Engineer: The target is a bacterial bifunctional deaminase-reductase C-terminal domain-containing protein.

Target sequence: MQISAFIATSLDGFIARPDQSIDWLENATSDATEDYGYEAFVKDISSVVMGRKTFQRILTFPQWPFQHQRVIVLSQTMKAVPPSLKDSVQLFDGTPGQLVEILGAEGDTHVYVDGSRAIQSFIDENLLTDITLTTLPILIGDGVSLFGHLDRDVPLKHVSTKAFQNGFVQSHYLFSNCRL

Starting antibody Fv, numbered sequentially along each chain: VH: EVQLVESGGGLVQPGGSLRLSCAASGFLFRSFFMNWVRQAPGKGLEWVGEILSKLLDGTTHYAESVKGRFTISRDDSKNSLYLQMNSLKTEDTAVYYCARLTGPPHLNGIAAGKNAPWGQGTTVTVSS VL: DIVMTQTPLSLSVTPGQPASISCKSSQSLPDDGGIIVVNWVLQKPGQSPQRLIYENSKRDSGVPDRFSGSGSGTDFTLKISRVEAEDVGVYYCMQSRGKTTFGQGTKLEIK

A model of the two together, with the target as the first chain:
């Protein structure tokens, strides 16, 4: 089972401003003529794992974007999902390891972990197989960090890097110590 | 530069048909929801319908006033949006705009649409 | 379908004076505690519509800071702190949760 992150940051490592806004990302991509490989990445995803704040952000979209994937929301505090999403969204209050056991037993082959907290929790348990990171040529100075505190160094193996004409740099890394 | 250019408007009799086109440029068209909005003479804006991106199966939604008579389609290889209008009525007389009203459904480092461009509009007149 | 109701439908303002336009939705926006997805659109005379405010309170690029959006629940407001001659046109509120719906429009004129 492959468990992947696909995410963008500012050069200084943030995914959003402190208020969760992504105006800097919206500005940088407003006239983009490519998707940086996102469609190809999500095509084979069967399950998406995210935290509460990421789920709440996606609920503001005019249309639910995950029509072909099961969504699992990691939360110990959420009690319910909107009724319109009950058949496609699950709440899960266990650990990433417990979730991975369940998904593996159910035959999932490729899982997408979205949002900084969910990504960090999978890294903490050595469950993230790889990350595709797009870095934008902007410093925003403060915000929601993609990576958090680690009790140890986490080694990565570089796979590839592509620089785009607009100054975006996309790199793919494998997590060397992934227990999968 | 982001542009939307409508075409295909004209004079048509009640019960007739007309096909509008919208040419898009300067953005990743296939990733965006696209909309038709109309404005009857001296009236406000009325949403006609939308077509979602390919990731959402190109699903369409329509205003009740046009459902069953109008069909929205897109050709992502040509960066083009279409409105097929059948069984036209005099109340369908309007300027028709194509517009990008919302951003893409997911903003994870992909084409996040802060801009909300509208075309210049094309005029449809339904009269005898 | 969510109905958006604007008041007033017409507004005549002396240059330099403030203006306020109200928009009321038939349902609470947002309904699940998410970000408020109310937009404001201006159509100047003889022009295509253009967005001024998105996500309730965020100004589009190039929009002067005399324009501000606010509100919650069912009640939303566009304010212009000092009306200028270039502000003439028809203002629409809109929402895009599910099917898109527009308010009736508020025509702003200079006295």
């Amino acid at each position: 089972m492959q468990i992947s992150a696909f995410i963008a940051t500012s050069l200084d490592g943030f995914i959003a401003r402190p208020d969760q806004s992504i105006d800097w990302l919206e500005n940088a991509t407003s006239d983009a003529t490519e998707d940086y490989g996102y469609e190809a990445f999500v095509k084979d995803i069967s399950s998406v794992v995210m935290g509460r704040k990421t789920f709440q952000r996606i609920l503001t979209f005019p249309q639910w974007p995950f029509q072909h994937q099961r969504v699992i929301v990691l939360s110990q505090t959420m009690k319910a999902v909107p009724p319109s999403l009950k058949d496609s969204v699950q709440l899960f209050d266990g650990t990433p390891g417990q979730l991975v056991e369940i998904l593996g037993a159910e035959g999932d082959t490729h899982v997408y972990v979205d949002g900084s907290r969910a990504i960090q929790s999978f890294i903490d348990e050595n469950l993230l197989t790889d990350i595709t990171l797009t870095t934008l040529p902007i410093l925003i100075g403060d915000g929601v960090s993609l990576f958090g505190h680690l009790d140890r160094d986490v080694p990565l193996k570089h796979v590839s890097t592509k620089a785009f004409q607009n100054g975006f740099v996309q790199s793919h890394y494998l997590f060397s110590n992934c227990r999968l | 530069e982001v542009q939307l250019v409508e075409s295909g408007g004209g004079l048509v009799q009640p019960g007739g048909s007309l096909r509008l086109s919208c040419a898009a440029s300067g953005f990743l068209f296939r990733s965006f929801f696209m909309n038709w909005v109309r404005q009857a003479p001296g009236k406000g804006l009325e949403w006609v319908g939308e077509i979602l991106s390919k990731l959402l199966d190109g699903t369409t939604h329509y205003a009740e006033s046009v459902k069953g008579r109008f069909t929205i389609s897109r050709d992502d290889s040509k960066n083009s949006l279409y409105l097929q209008m059948n069984s036209l009525k005099t109340e369908d007389t309007a300027v028709y705009y194509c517009a990008r009203l919302t951003g893409p459904p997911h903003l994870n480092g992909i084409a996040a649409g802060k801009n909300a461009p509208w075309g210049q509009g094309t005029t449809v007149t339904v009269s005898s | 379908d969510i109905v958006m109701t604007q008041t007033p439908l017409s507004l005549s303002v002396t240059p330099g004076q403030p203006a306020s336009i109200s928009c009321k939705s038939s349902q609470s926006l947002p309904d699940d505690g998410g970000i408020i997805v109310v937009n404001w659109v201006l159509q100047k005379p003889g022009q295509s519509p253009q967005r001024l405010i998105y996500e309730n309170s965020k100004r589009d690029s190039g929009v002067p800071d005399r324009f501000s959006g606010s509100g919650s629940g069912t009640d939303f407001t566009l304010k212009i702190s000092r009306v200028e001659a270039e502000d003439v046109g028809v203002y629409y509120c809109m929402q895009s949760r599910g099917k898109t719906t527009f308010g009736q429009g508020t025509k702003l004129e200079i006295k």

Analyst: Every structure and binding outcome here is computed, and none is measured.

Engineer: The first step is VH R100W+A111P, in CDR-H3. R100 grazes target S30, and A111 grazes target T29. What's the binding outcome?

Analyst: A predicted improvement, so this becomes the current lead. Neither new residue holds a steady contact, but the pose shifts. VH F32 now rests on target A32, and VH L107 on target A8 and Y36. VH V2 leaves target D31, VH P105 leaves target P65, and VH R30 loses its salt bridge to target D35. The pair may reshape the loop, though neither substitution can be credited alone.

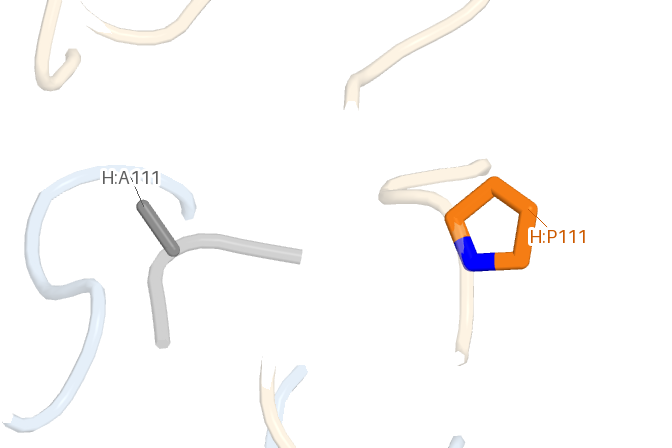
VH A111P with the old binder laid onto the new pose, the old side chain gray and the new orange; target residues, blue in close-ups, are too distant to appear. These views use one predicted model apiece and draw its polar contacts as dashes; the discussion ignores those that don't recur across predictions.

Engineer: In the current lead, VH N115 in CDR-H3 has no stable target contact. If N115D is made, does binding suffer?

Analyst: No, predicted binding improves, and the substitution is kept. Aspartate finds no steady partner either, so the contacts don't explain the gain.

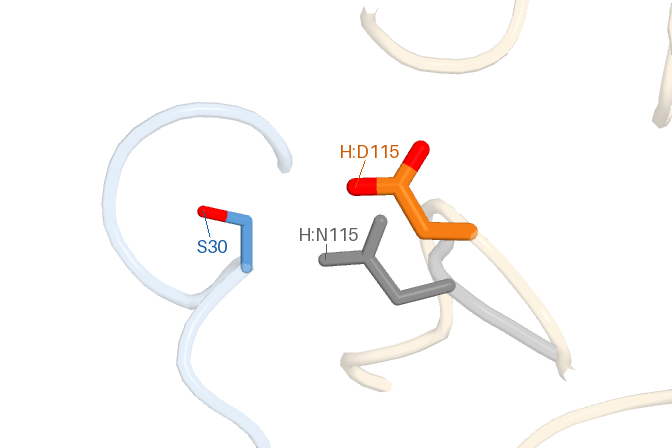
VH N115D, with target S30.

Engineer: VH T59 in CDR-H2 only brushes target Q67. Can T59Y be regarded as beneficial?

Analyst: No, it is predicted to be strongly detrimental, and the current lead stands. Tyrosine makes the same marginal contact. Its ring may be hard to accommodate, but the contacts show no clear cause.

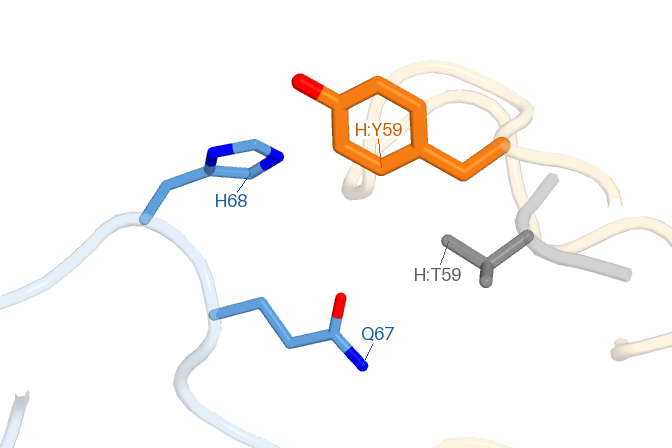
VH T59Y, with target Q67 and H68.

Engineer: VL K58 in CDR-L2 forms a salt bridge with target E26. By your best estimate, does K58R strengthen, weaken or preserve binding?

Analyst: It weakens it greatly, by this estimate, so lysine stays. Arginine keeps the bridge but also lies near the positive charge of target R57. Repulsion may contribute, with the broader guanidinium group less suited to a spot that has both acidic and basic neighbors.

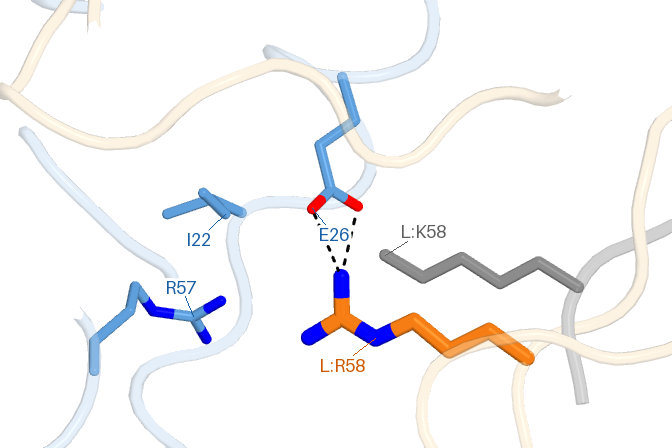
VL K58R, with target I22, E26 and R57.

Engineer: VH L56 in CDR-H2 lies against target P65 and Q67, while framework residue VL Y54 skims target E26. What comes of VH L56N + VL Y54F?

Analyst: A large reduction in predicted binding, and neither is kept. No reliable pose emerges, so there are no new contacts to read. Trading a nonpolar leucine for a polar amide could undo the packing, but the loss of the tyrosine hydroxyl may also matter.

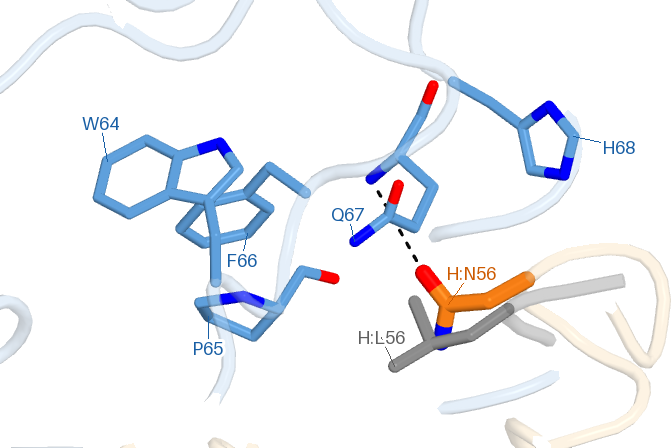
VH L56N, with target W64 through H68.

Engineer: VH L107 in CDR-H3 nestles among target A8, L25, Y36, T134 and F168. VL G34 in CDR-L1 just reaches target R57 and T60. Would binding suffer with VH L107P + VL G34F?

Analyst: Yes, predicted binding suffers badly, and the current lead is unchanged. The proline meets target Y38 and the phenylalanine meets target R57. Meanwhile VH N108 loses its hydrogen bond to the target A8 backbone and its packing against target A8 and L25. The new contacts probably fail to repay what the loop gives up.

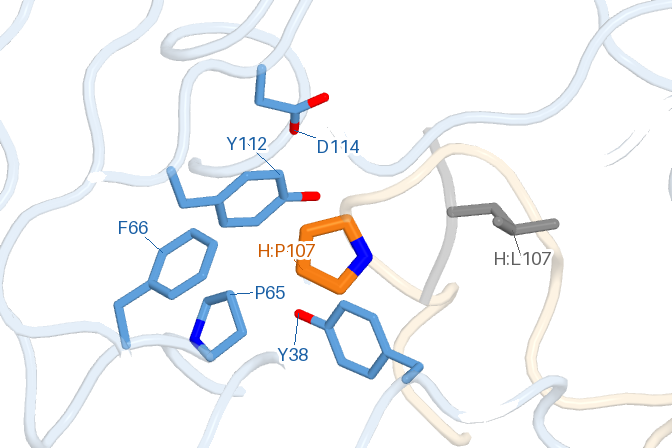
VH L107P, the old binder laid onto the new pose, with target Y38, P65, F66, Y112 and D114.

Engineer: VH H106 in CDR-H3 sits against target Y36 and Y38. Take the same pair and change this residue too, giving VH H106F+L107P + VL G34F. Is that beneficial for engaging the target?

Analyst: Yes, it is predicted to be beneficial, and all three enter the current lead. The pose shifts. VH F106 lies against target D35 and Y38, and VH P107 against the aromatic cluster of target Y38, F61 and F66. VL F34 reaches a hydrophobic patch of target L59, W64 and L85. VH N108 loses the same contacts as before, but VH I110 gains target Y36, and VH P111 gains target L25 and E26.

Only H106F separates this from the previous step, so it makes the difference in this background. It may favor a pose in which the other two find nonpolar partners. Its effect without them is unknown.

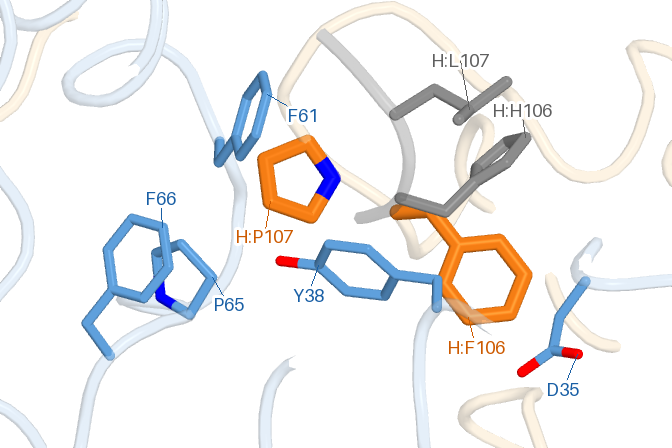
VH H106F+L107P, the old binder laid onto the new pose, with target D35, Y38, F61, P65 and F66.

Engineer: VH L56 still rests on target P65 and Q67. Do you expect L56D alone to strengthen, weaken or preserve binding?

Analyst: To weaken it severely, by this prediction, so leucine remains. Again no trustworthy pose appears, and this time a single substitution is responsible. Together with the asparagine variant, it suggests that a short polar side chain cannot replace nonpolar packing on the target's proline ring.

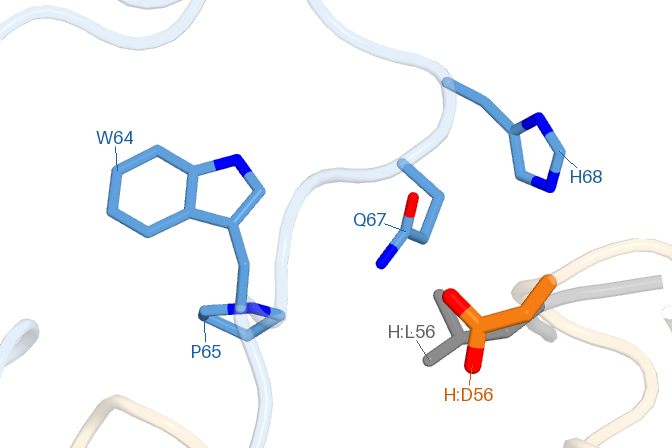
VH L56D, with target W64, P65, Q67 and H68.

Engineer: Consider VH L56I+I110L + VL D32K. L56 has those same partners, I110 in CDR-H3 contacts target F6, A8 and Y36, and D32 in CDR-L1 grazes target P82, P83 and S84. What's the outcome?

Analyst: A large predicted reduction, and the set is dropped. VH I56 keeps the packing and adds a backbone hydrogen bond with target H68. VH L110 retains only target Y36, and VL K32 merely brushes target P82. Elsewhere, VH L55 gains target E39 and VL R97 bonds to the target F61 backbone. However, VH L28 loses target E34, VH F106 loses target D35, and VH D57 loses its hydrogen bond to target H68. Leucine's different branching may fit position 110 poorly, but the substitutions can't be separated.

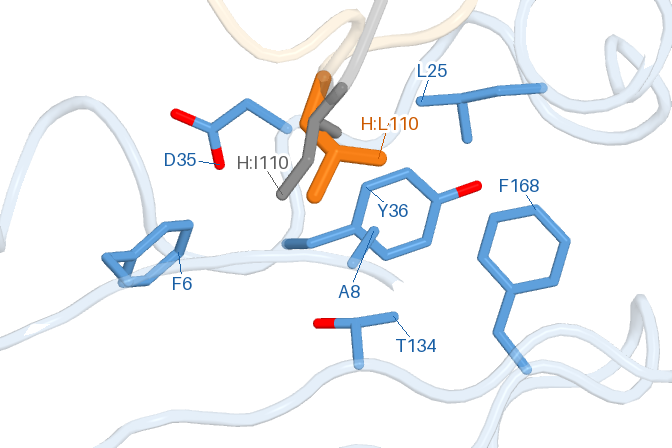
VH I110L, with target residues including F6, A8 and Y36.

Engineer: VH F106 leans on target D35 and Y38. If F106M is made, does binding suffer?

Analyst: Yes, modelled binding falls sharply, so phenylalanine stays. Methionine contacts target I22 instead, and VL I35 loses its backbone hydrogen bond and packing with target L59. Hydrophobicity alone seems insufficient. Since histidine also does much worse in this background, the site appears to favor a ring that is nonpolar.

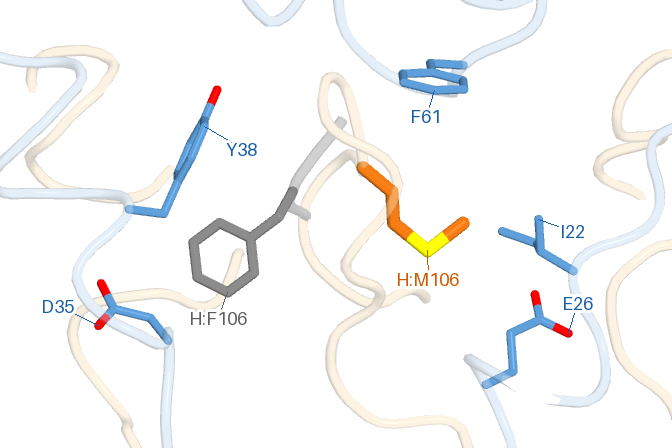
VH F106M, with target I22, E26, D35, Y38 and F61.

Engineer: VH F33 in CDR-H1 presses against target Q63. VH K114 in CDR-H3 hydrogen-bonds to target N27 and touches target S30. Can F33A+K114V count as beneficial?

Analyst: No, it is predicted to be detrimental and isn't carried forward. Neither smaller residue keeps a steady contact, and VL G98 loses its backbone hydrogen bond with target P62. Both side chains are probably too short to reach, though their shares of the loss are unknown.

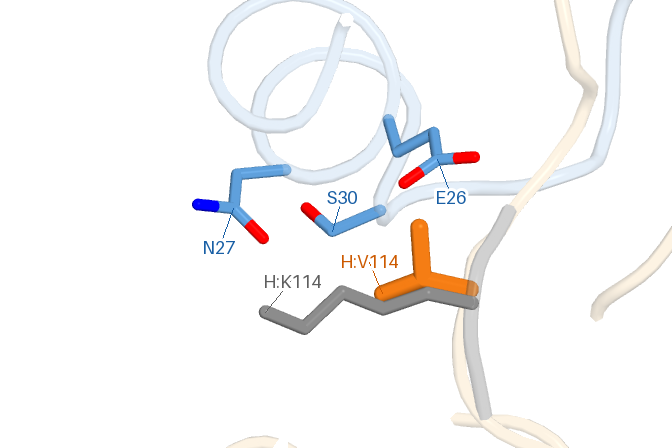
VH K114V, with target E26, N27 and S30.

Engineer: In CDR-H3, VH T102 sits on target P62, and VH A112 hardly reaches target A32. What's your estimate for T102S+A112P: stronger, weaker or preserved binding?

Analyst: Roughly preserved, by this estimate, and the current lead stays. Serine still meets target P62, while proline only skims target T29 and A32. VH P105 gains target P65, VH N108 gains target Y38, and VL D32 hydrogen-bonds to target S84, without a clear net benefit. The threonine methyl looks dispensable, at least in this pairing.

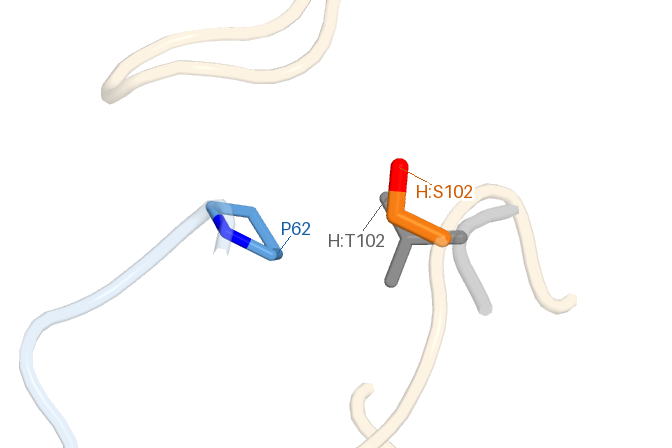
VH T102S, with target P62.

Engineer: VL I35 in CDR-L1 lies against target L59 and T60, with a backbone-to-backbone hydrogen bond to the former. What does I35H do to binding?

Analyst: No meaningful shift is predicted, and isoleucine is retained. Histidine only grazes target L59, and the backbone bond between VL G98 and target P62 disappears. The contacts don't explain why these losses are tolerated.

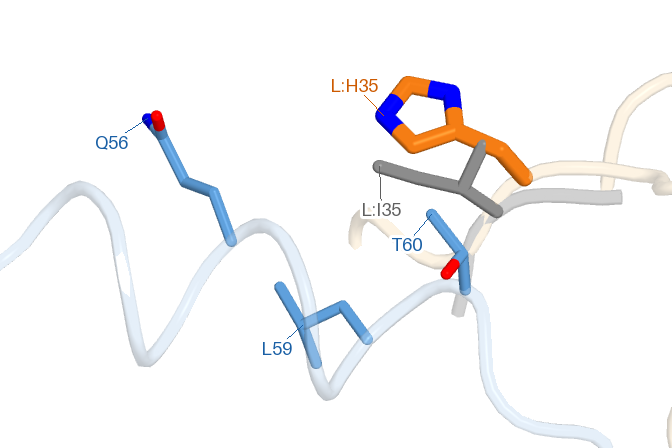
VL I35H, with target Q56, L59 and T60.

Engineer: VH F33 contacts target Q63, and VH D115 now brushes target S30. Would binding suffer with F33L+D115E?

Analyst: Yes, heavily in the prediction, so neither is adopted. Leucine scarcely reaches target Q63, and glutamate has no stable contact. VH F32 also loses target A32, and VL F34 loses target W64. Both steps that remove the VH F33 ring fare worse, which suggests it matters, but each includes another substitution.

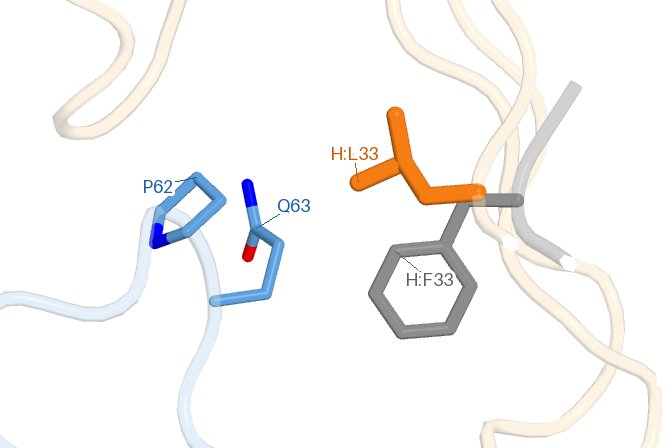
VH F33L, with target P62 and Q63.

Engineer: In CDR-H3, VH P107 contacts target Y38, F61 and F66. VH G109 grazes target A8 and L25, and VH G113 grazes target T29, S30 and A32. Is P107A+G109K+G113I beneficial?

Analyst: No, it is computed to be detrimental, and the current lead holds. Alanine keeps only target Y38, lysine brushes target I22, L25 and R57, and isoleucine settles on target A32. VH P105 gains target P65, but VH K114 loses its hydrogen bond to target N27 and VL F34 loses target W64. Thinner packing on the aromatic cluster could be responsible, as could replacing glycines that let the loop bend.

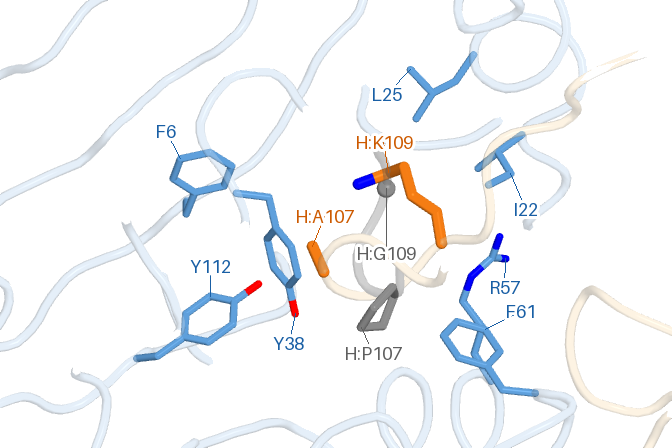
VH P107A+G109K, with target residues including I22, L25, Y38, R57 and F61.

Engineer: Which design is best overall?

Analyst: The one carrying VH R100W+H106F+L107P+A111P+N115D + VL G34F. It is predicted to bind far better than the start, with a confidently modelled interface.

Its sequence: VH: EVQLVESGGGLVQPGGSLRLSCAASGFLFRSFFMNWVRQAPGKGLEWVGEILSKLLDGTTHYAESVKGRFTISRDDSKNSLYLQMNSLKTEDTAVYYCAWLTGPPFPNGIPAGKDAPWGQGTTVTVSS VL: DIVMTQTPLSLSVTPGQPASISCKSSQSLPDDGFIIVVNWVLQKPGQSPQRLIYENSKRDSGVPDRFSGSGSGTDFTLKISRVEAEDVGVYYCMQSRGKTTFGQGTKLEIK

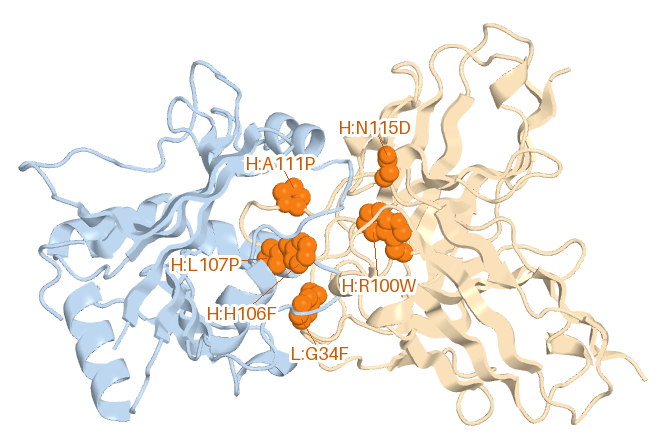
The whole final complex, with the target pale blue, the binder pale orange and side chains that differ from the start as orange spheres.

Engineer: What does this target want from a binder?

Analyst: The predictions favor nonpolar side chains of particular shapes. The clearest cases are phenylalanine at VH 106, against target D35 and Y38, and leucine at VH 56, against target P65 and Q67. Combined substitutions also support proline at VH 107 on the aromatic cluster, phenylalanine at VL 34 on the patch around target W64, isoleucine at VH 110 by target F6 and A8, and phenylalanine at VH 33 on target Q63. VH D115 and the VH W100 and P111 pair are favored too, perhaps through loop shape.

Polar contacts surround this packing. VL K58 pairs with target E26, VH R30 with target E39, VH D57 with target H68, and VH K114 with target N27, though only VL K58 is probed alone.

The predictions argue against short polar residues at VH 56, methionine at VH 106, tyrosine at VH 59 and arginine at VL 58. They also favor judging CDR-H3 and CDR-L1 together, since VH P107 and VL F34 appear in an improved design only alongside VH F106.